Designing a minibinder against a Gloeocapsa UPF0102 protein

The target is the UPF0102 protein GLO73106DRAFT_00008350 from an unclassified Gloeocapsa, or possibly one domain of it.

Target sequence: MDSIGELGEKFVAQCLENKGWKILHHRWYCPWGEIDLIAYSQLLGDQIAFIEVKTRRKYNWDLNGLLAITPSKQAKLWKTAATFLSQYPELADHPCRFDVALVTYTPGYQFTLQEYLEAAFQ

The starting binder has 64 residues and three helices: MNIKTLLAYMKMLAGSKMPPAEIVRKVEAEKAKIDTSKFNPEQQAALREVRRMIEEQKELARRQ

A model of the two together, with the target as the first chain:
Amino acid sequence: MDSIGELGEKFVAQCLENKGWKILHHRWYCPWGEIDLIAYSQLLGDQIAFIEVKTRRKYNWDLNGLLAITPSKQAKLWKTAATFLSQYPELADHPCRFDVALVTYTPGYQFTLQEYLEAAFQ
Amino acid sequence: MNIKTLLAYMKMLAGSKMPPAEIVRKVEAEKAKIDTSKFNPEQQAALREVRRMIEEQKELARRQ
Repeated sequence: MDSIGELGEKFVAQCLENKGWKILHHRWYCPWGEIDLIAYSQLLGDQIAFIEVKTRRKYNWDLNGLLAITPSKQAKLWKTAATFLSQYPELADHPCRFDVALVTYTPGYQFTLQEYLEAAFQ
Repeated sequence: MNIKTLLAYMKMLAGSKMPPAEIVRKVEAEKAKIDTSKFNPEQQAALREVRRMIEEQKELARRQ
């Protein structure tokens, strides 16, 4: 049975697929941490995106605070992404970036992709 | 991190907007944590490539 966070991640994955992305992995992890979604787009020049998905109830959020990723989390995401690329060397020379998605929901699990921040941090 | 992960990390940083001098500092800090004394030939090759990329970034930093 999926948590609300898992449902939000699947919703984002569907949104990305509708835009022509291929979802390579859901919830990829290693000892350094976890990445919610890893996606690939040939149309954007073989772009790899490592996506953090934040799922919140509609009308219960501060947009600016919800999109921020702490420096500690950023460091973990960098190391996790590097570990992924070391295990998938065919992807290691593709351009990559870290994105943040904010998903909101209402009762009955109506999801909205509220915000999608490309290259949210370096 | 192991040397193969460090190589991937450096490739990610080199493709980013991070200044070359900062890339060198970050990679050197992680490299210093790795014990290279018993590296096999594949690990030695990865280390050579990391060192080559470090020198490349240092050269780019001198142009700043």

The site centres on a helical stretch of the target carrying Trp78, Lys79, Ala81, Ala82, Thr83, Leu85 and Ser86. Around it lie helical Ala92, strand residues Phe50, Cys96 and Phe98, and loop residues Trp32, Asp93 and Gln122. All structures and binding effects here are computed, not measured. Each mutant is made from the best design so far and compared with it, and every mutation is in the binder.

1. Q: What does L13I+E30Q do, given that Leu13 in the first helix rests against target Trp78, and Glu30 in the second forms a salt bridge with target Lys79? A: Predicted affinity is much lower, and the mutant has no reliable pose. Isoleucine branches closer to the backbone and may fit the tryptophan poorly, while glutamine gives up the negative charge. Either could be responsible.

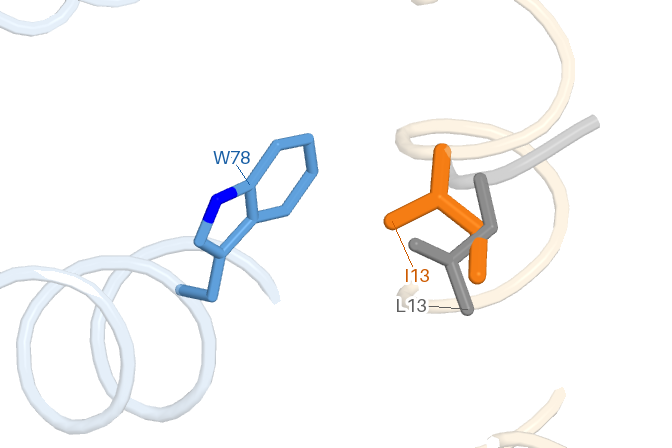
L13I beside target Trp78, with the old side chain in gray, the new one in orange and the target in blue. Here and below, any dashes link polar atoms that lie close in one sampled model; the text counts only contacts that most of the models share.

2. Q: Thr5, in the first helix, touches target Ala82 and Thr83 and hydrogen-bonds to Ser86, while Leu13 meets Trp78. How does T5Q+L13V fare? A: It has far lower predicted affinity, and its placement is uncertain. Glutamine may be too long for threonine's close quarters, and valine too short to reach the tryptophan, but the pair cannot be separated.

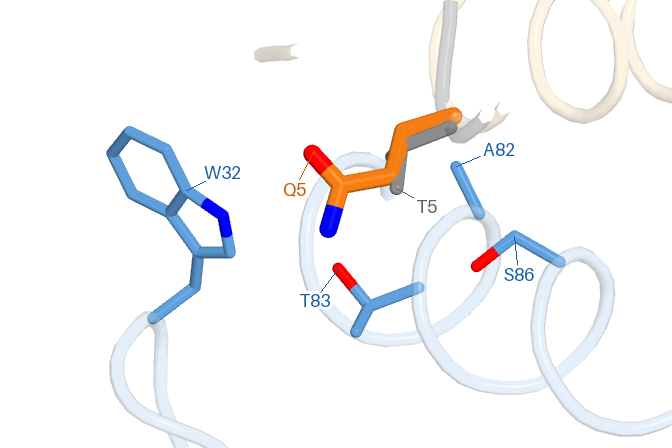
T5Q with target Trp32, Ala82, Thr83 and Ser86.

3. Q: What follows from Y9F, where the first helix's Tyr9 lies against target Trp78 and Ala82? A: Predicted affinity is lower, with no dependable pose. Only the hydroxyl is removed, so that group appears to matter. Tyr9 shows no hydrogen bond to the target, however, so the contacts leave the reason open.

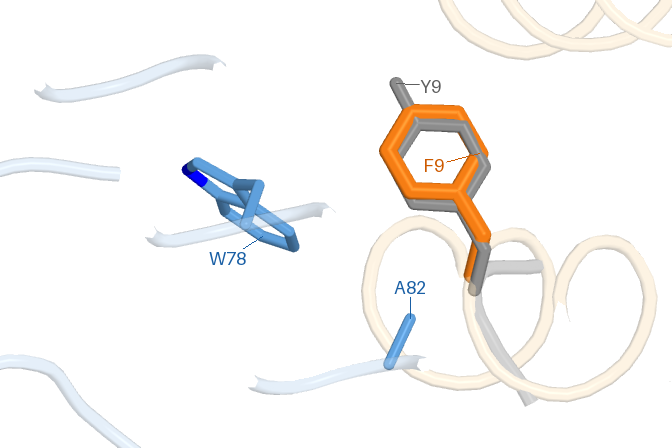
Y9F with target Trp78 and Ala82.

4. Q: Lys17, in the loop after the first helix, only grazes target Gln122. What is the effect of K17D? A: Predicted affinity is far lower, and the binder cannot be placed with confidence. So faint a contact does not explain this. The shorter, oppositely charged side chain might reshape the loop or be unwelcome near the target.

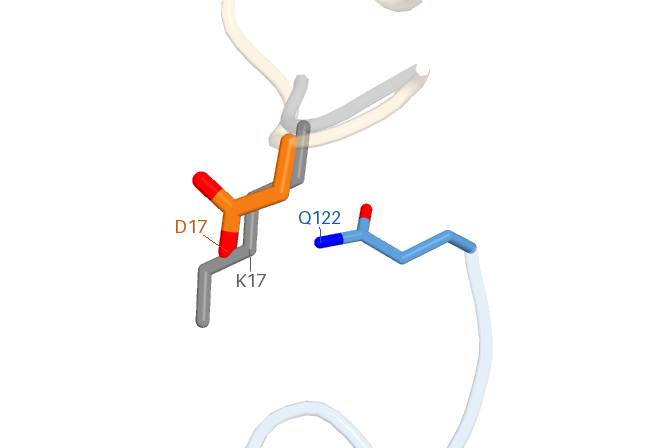
K17D near target Gln122.

5. Q: How about Y9S+E30D, which changes the ring touching target Trp78 and Ala82 and the acid paired with Lys79? A: The result is much lower predicted affinity and no trustworthy pose. Serine probably leaves a gap where the ring sat, and aspartate keeps the charge but has less reach. Their shares in the loss are unknown.

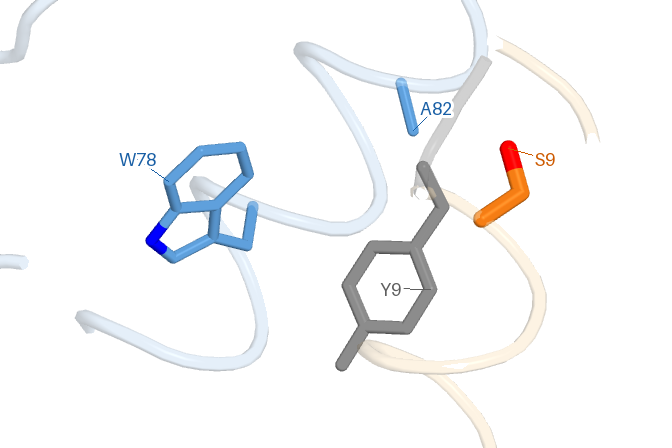
Y9S with target Trp78 and Ala82.

6. Q: What happens with Y9F+E30W, again at the residues that meet target Trp78, Ala82 and Lys79? A: Predicted affinity falls a long way, leaving the pose unresolved. Y9F already costs something alone, and a bulky, neutral tryptophan that cannot form the salt bridge plausibly adds to the loss.

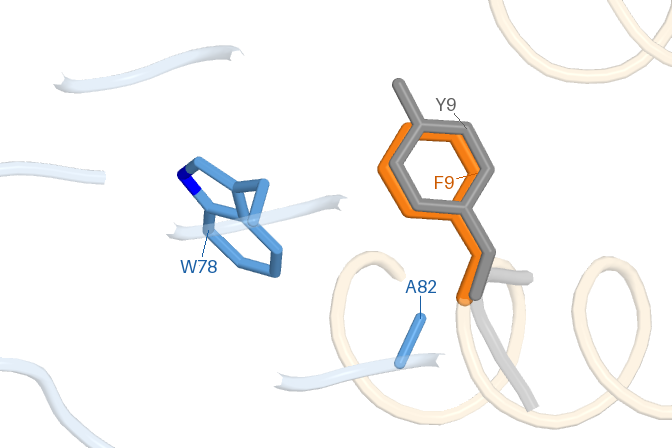
Y9F, from the double mutant, beside target Trp78 and Ala82.

7. Q: L13I+E30D keeps a hydrophobic residue where Leu13 meets target Trp78 and an acid where Glu30 meets Lys79. How does it compare? A: Its predicted affinity is much lower, and no convincing complex emerges. Shape and reach may count as much as chemical class, though neither mutation is tested by itself.

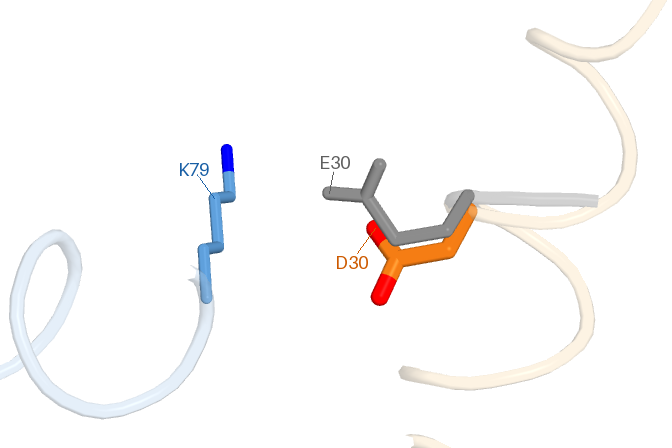
E30D, laid onto the earlier design's pose, with target Lys79.

8. Q: What does T5S do in place of the threonine that touches target Ala82 and Thr83 and hydrogen-bonds to Ser86? A: Predicted affinity is lower. Ser5 keeps the hydrogen bond but loses the packing on Ala82 and Thr83, and binder Ala8 loses its contact with Ser86. Threonine's methyl group seems to supply a snug fit that the hydroxyl alone cannot.

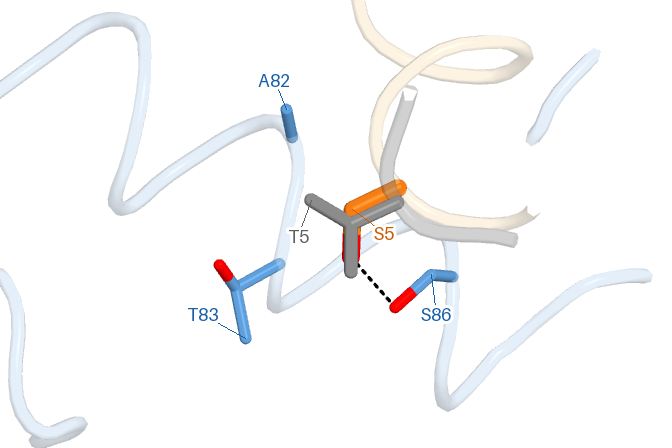
T5S with target Ala82, Thr83 and Ser86.

9. Q: Met1, at the binder's tip, leans on target Lys79, and Lys17 brushes Gln122. What comes of M1L+K17T? A: Much lower predicted affinity, without a credible pose. Leucine is less flexible than methionine and may follow the lysine's chain less well. With K17D also unfavorable, losing Lys17 is another suspect.

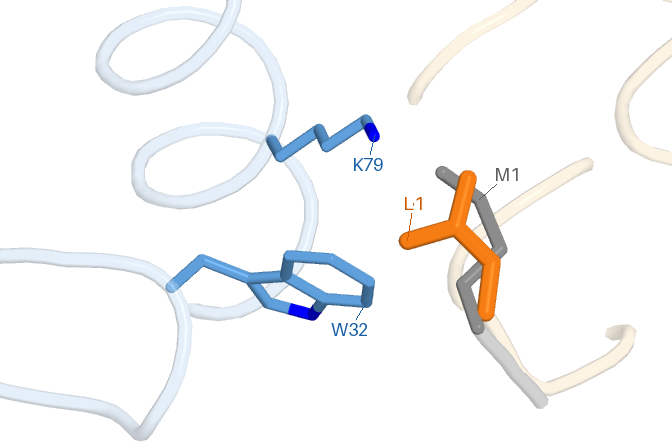
M1L with target Trp32 and Lys79.

10. Q: Ala14, late in the first helix, has no lasting contact with the target. What does A14R bring? A: Predicted affinity is higher, and this mutant becomes the best design so far. Arg14 just reaches target Asp93, which already forms a salt bridge with binder Lys11. Extra positive charge near that acid is a plausible benefit, although the new contact is slight.

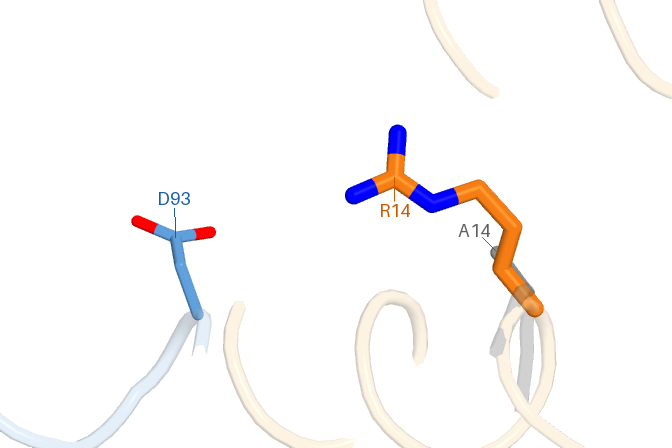
A14R near target Asp93.

11. Q: In the design carrying A14R, loop residue Ser16 only skims target Trp78 and Gln122, and Ile54 in the third helix makes no consistent contact. How does S16T+I54V do? A: It has higher predicted affinity, and both mutations are kept. Thr16 packs against Trp78, binder Met1 gains a contact with target Trp32, and Val54 stays off the interface. The added methyl on the tryptophan is an appealing explanation, but an indirect effect of I54V cannot be excluded.

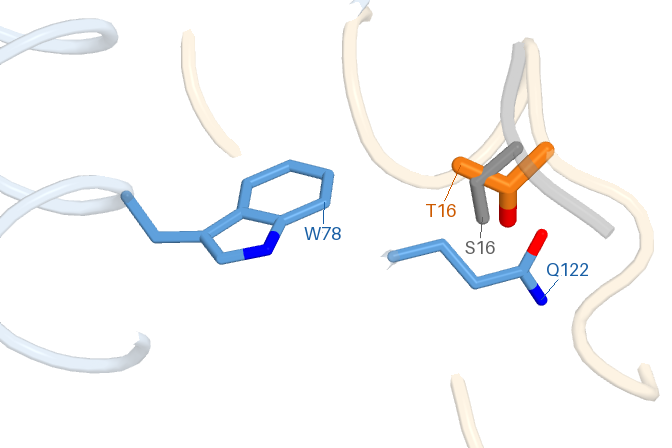
S16T with target Trp78 and Gln122.

12. Q: Neither Lys26 in the second helix nor Arg63 in the third touches the target steadily. What is the result of K26R+R63K? A: Predicted affinity is lower. Arg26 grazes target Trp78 and Gln122, while Lys63 remains clear. Binder Met18 gains a contact with Gln122, but Met1 parts from Trp32 and Ala8 from Ala82. The binder may shift a little, trading central packing for contacts at the rim.

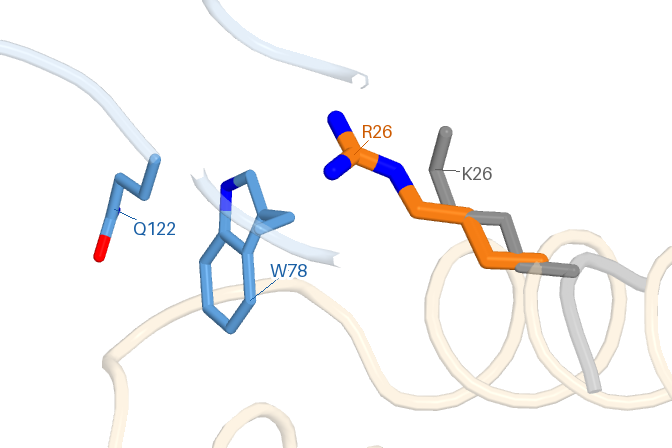
K26R near target Trp78 and Gln122.

13. Q: What about Y9F+P41A, pairing the tyrosine on target Trp78 and Ala82 with a third-helix proline that has no regular target contact? A: Predicted affinity is far lower, and the pose is in doubt. Given its earlier showing, Y9F is the likelier cause, though replacing proline could also loosen the start of its helix.

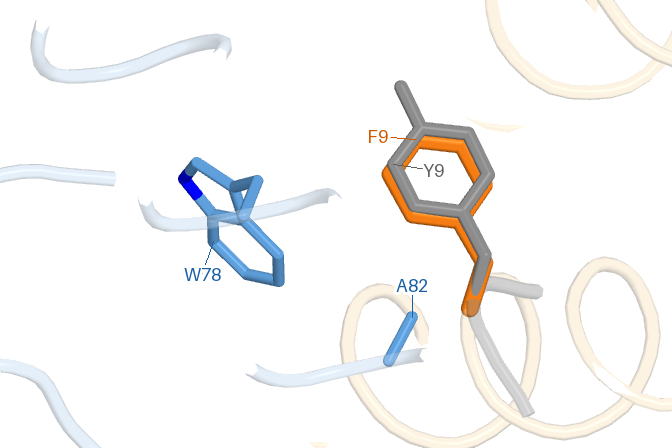
Y9F, from the mutant that also carries P41A, with target Trp78 and Ala82.

14. Q: How does Y9F alone fare in the best design so far, where Tyr9 still meets target Trp78 and Ala82? A: Predicted affinity is much lower, again with no reliable pose, so P41A is not needed for a large loss. The hydroxyl might help position the ring or support the binder's fold, but the target contacts do not settle this.

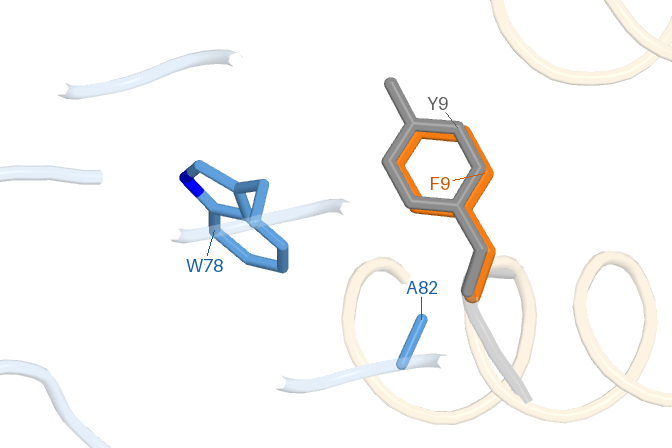
Y9F by itself, next to target Trp78 and Ala82.

15. Q: Pro41 and Ala45 both sit in the third helix without steady target contacts. What does P41A+A45K do? A: Predicted affinity is about the same, and the mutations are not kept. Neither new residue engages the target, which probably explains the tolerance. Binder Met1 loses touch with target Trp32, suggesting that this contact matters little.

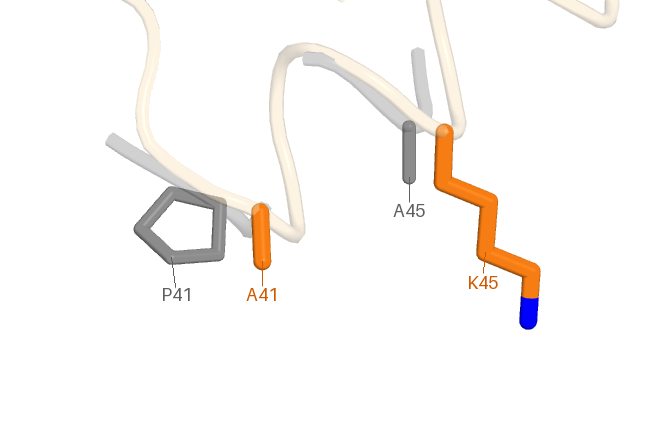
P41A+A45K, with no target residue close enough to be drawn.

16. Q: Asn2, near the binder's tip, and Leu60, in the third helix, also lack persistent target contacts. What follows from N2D+L60E? A: Predicted affinity is higher, making this the best design so far. Neither acid engages the target, so contacts do not account for the gain. Aspartate can cap the start of a helix, and glutamate suits a helix surface, so either might steady the binder.

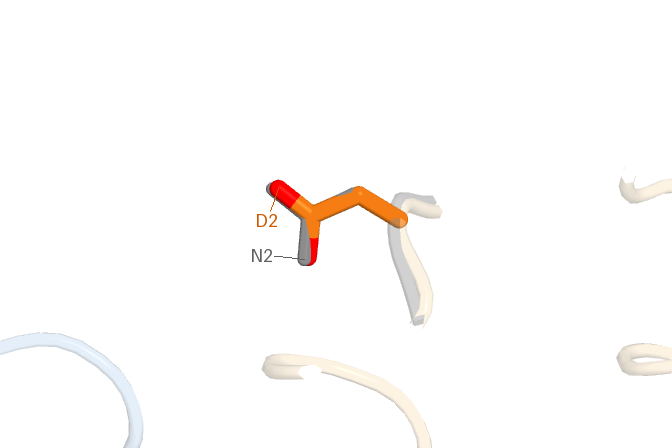
N2D, with no target residue near enough to appear.

17. Q: Thr5 still touches target Ala82 and Thr83 and hydrogen-bonds to Ser86, while Glu30 now only brushes Lys79. How does T5H+E30D turn out? A: Predicted affinity drops far lower, and no firm pose is found. A histidine ring may crowd a spot that suits threonine. E30D may also contribute, having appeared only in mutants with large losses.

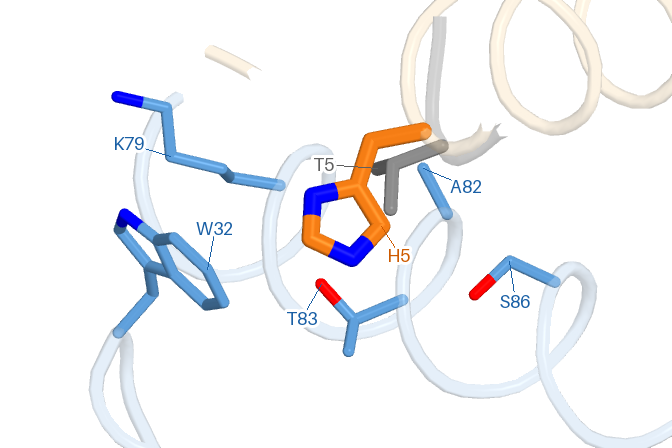
T5H with target Trp32, Lys79, Ala82, Thr83 and Ser86.

18. Q: What does T5A+M12Y do, replacing both the threonine on target Ala82, Thr83 and Ser86 and the first helix's Met12, which nestles among Trp78, Ala81, Ala82, Leu85, Cys96 and Phe98? A: The mutant has much lower predicted affinity and no dependable placement. Alanine cannot make the hydrogen bond, and a rigid tyrosine may not fit the hydrophobic pocket that flexible methionine fills. Either or both could be at fault.

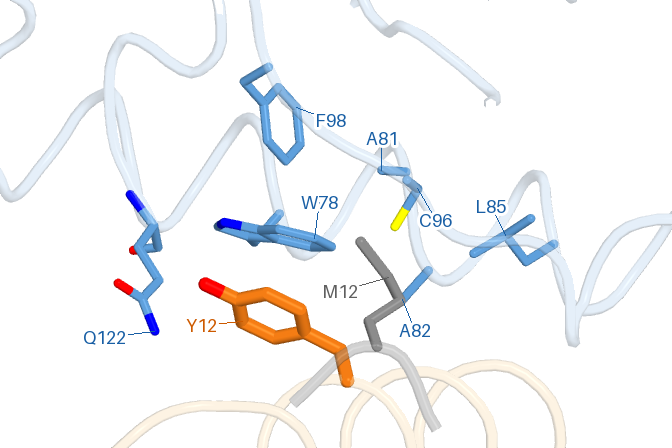
M12Y with target Trp78, Ala81, Ala82, Leu85, Cys96, Phe98 and Gln122.

The best design overall is mutant 16, which carries N2D+A14R+S16T+I54V+L60E. Its predicted affinity is far higher than that of the starting design, and its interface is modelled with confidence.

Final sequence: MDIKTLLAYMKMLRGTKMPPAEIVRKVEAEKAKIDTSKFNPEQQAALREVRRMVEEQKEEARRQ

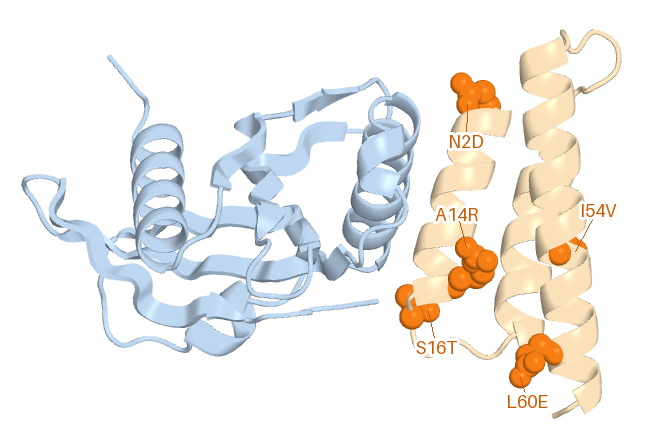
The final complex, with the target in pale blue, the binder in pale orange and the side chains that differ from the start as orange spheres.

What does this target want from a binder? The predictions favor a helix laid along the target's stretch from Trp78 to Ser86. Binder Met12 puts a flexible hydrophobic chain into the pocket reaching Cys96 and Phe98, and small Ala8 sits close against Ala82, Leu85 and Ser86, though neither is varied alone. Position 5 favors threonine, which offers both a hydroxyl for Ser86 and a methyl for packing. Position 9 favors tyrosine, even over phenylalanine. Leu13 and Thr16 join it around target Trp78, and Met1 rests on Lys79.

At the edges, the predictions favor positive charge near target Asp93, from binder Lys11 and Arg14, and keeping Lys17. Glu30 is prudent to keep, although its salt bridge fades and it is only ever changed alongside other residues. Binder Lys33 remains near the like-charged target Lys79, an untested opportunity.

The changes to avoid, on these predictions, are removing the Tyr9 hydroxyl, trimming Thr5 and putting aspartate at 17. Larger residues at 5 or 12, and isoleucine or valine at 13, are also suspect on the evidence of paired mutations. The predicted gains come from leaving the central contacts intact and adjusting the rim and positions away from the target.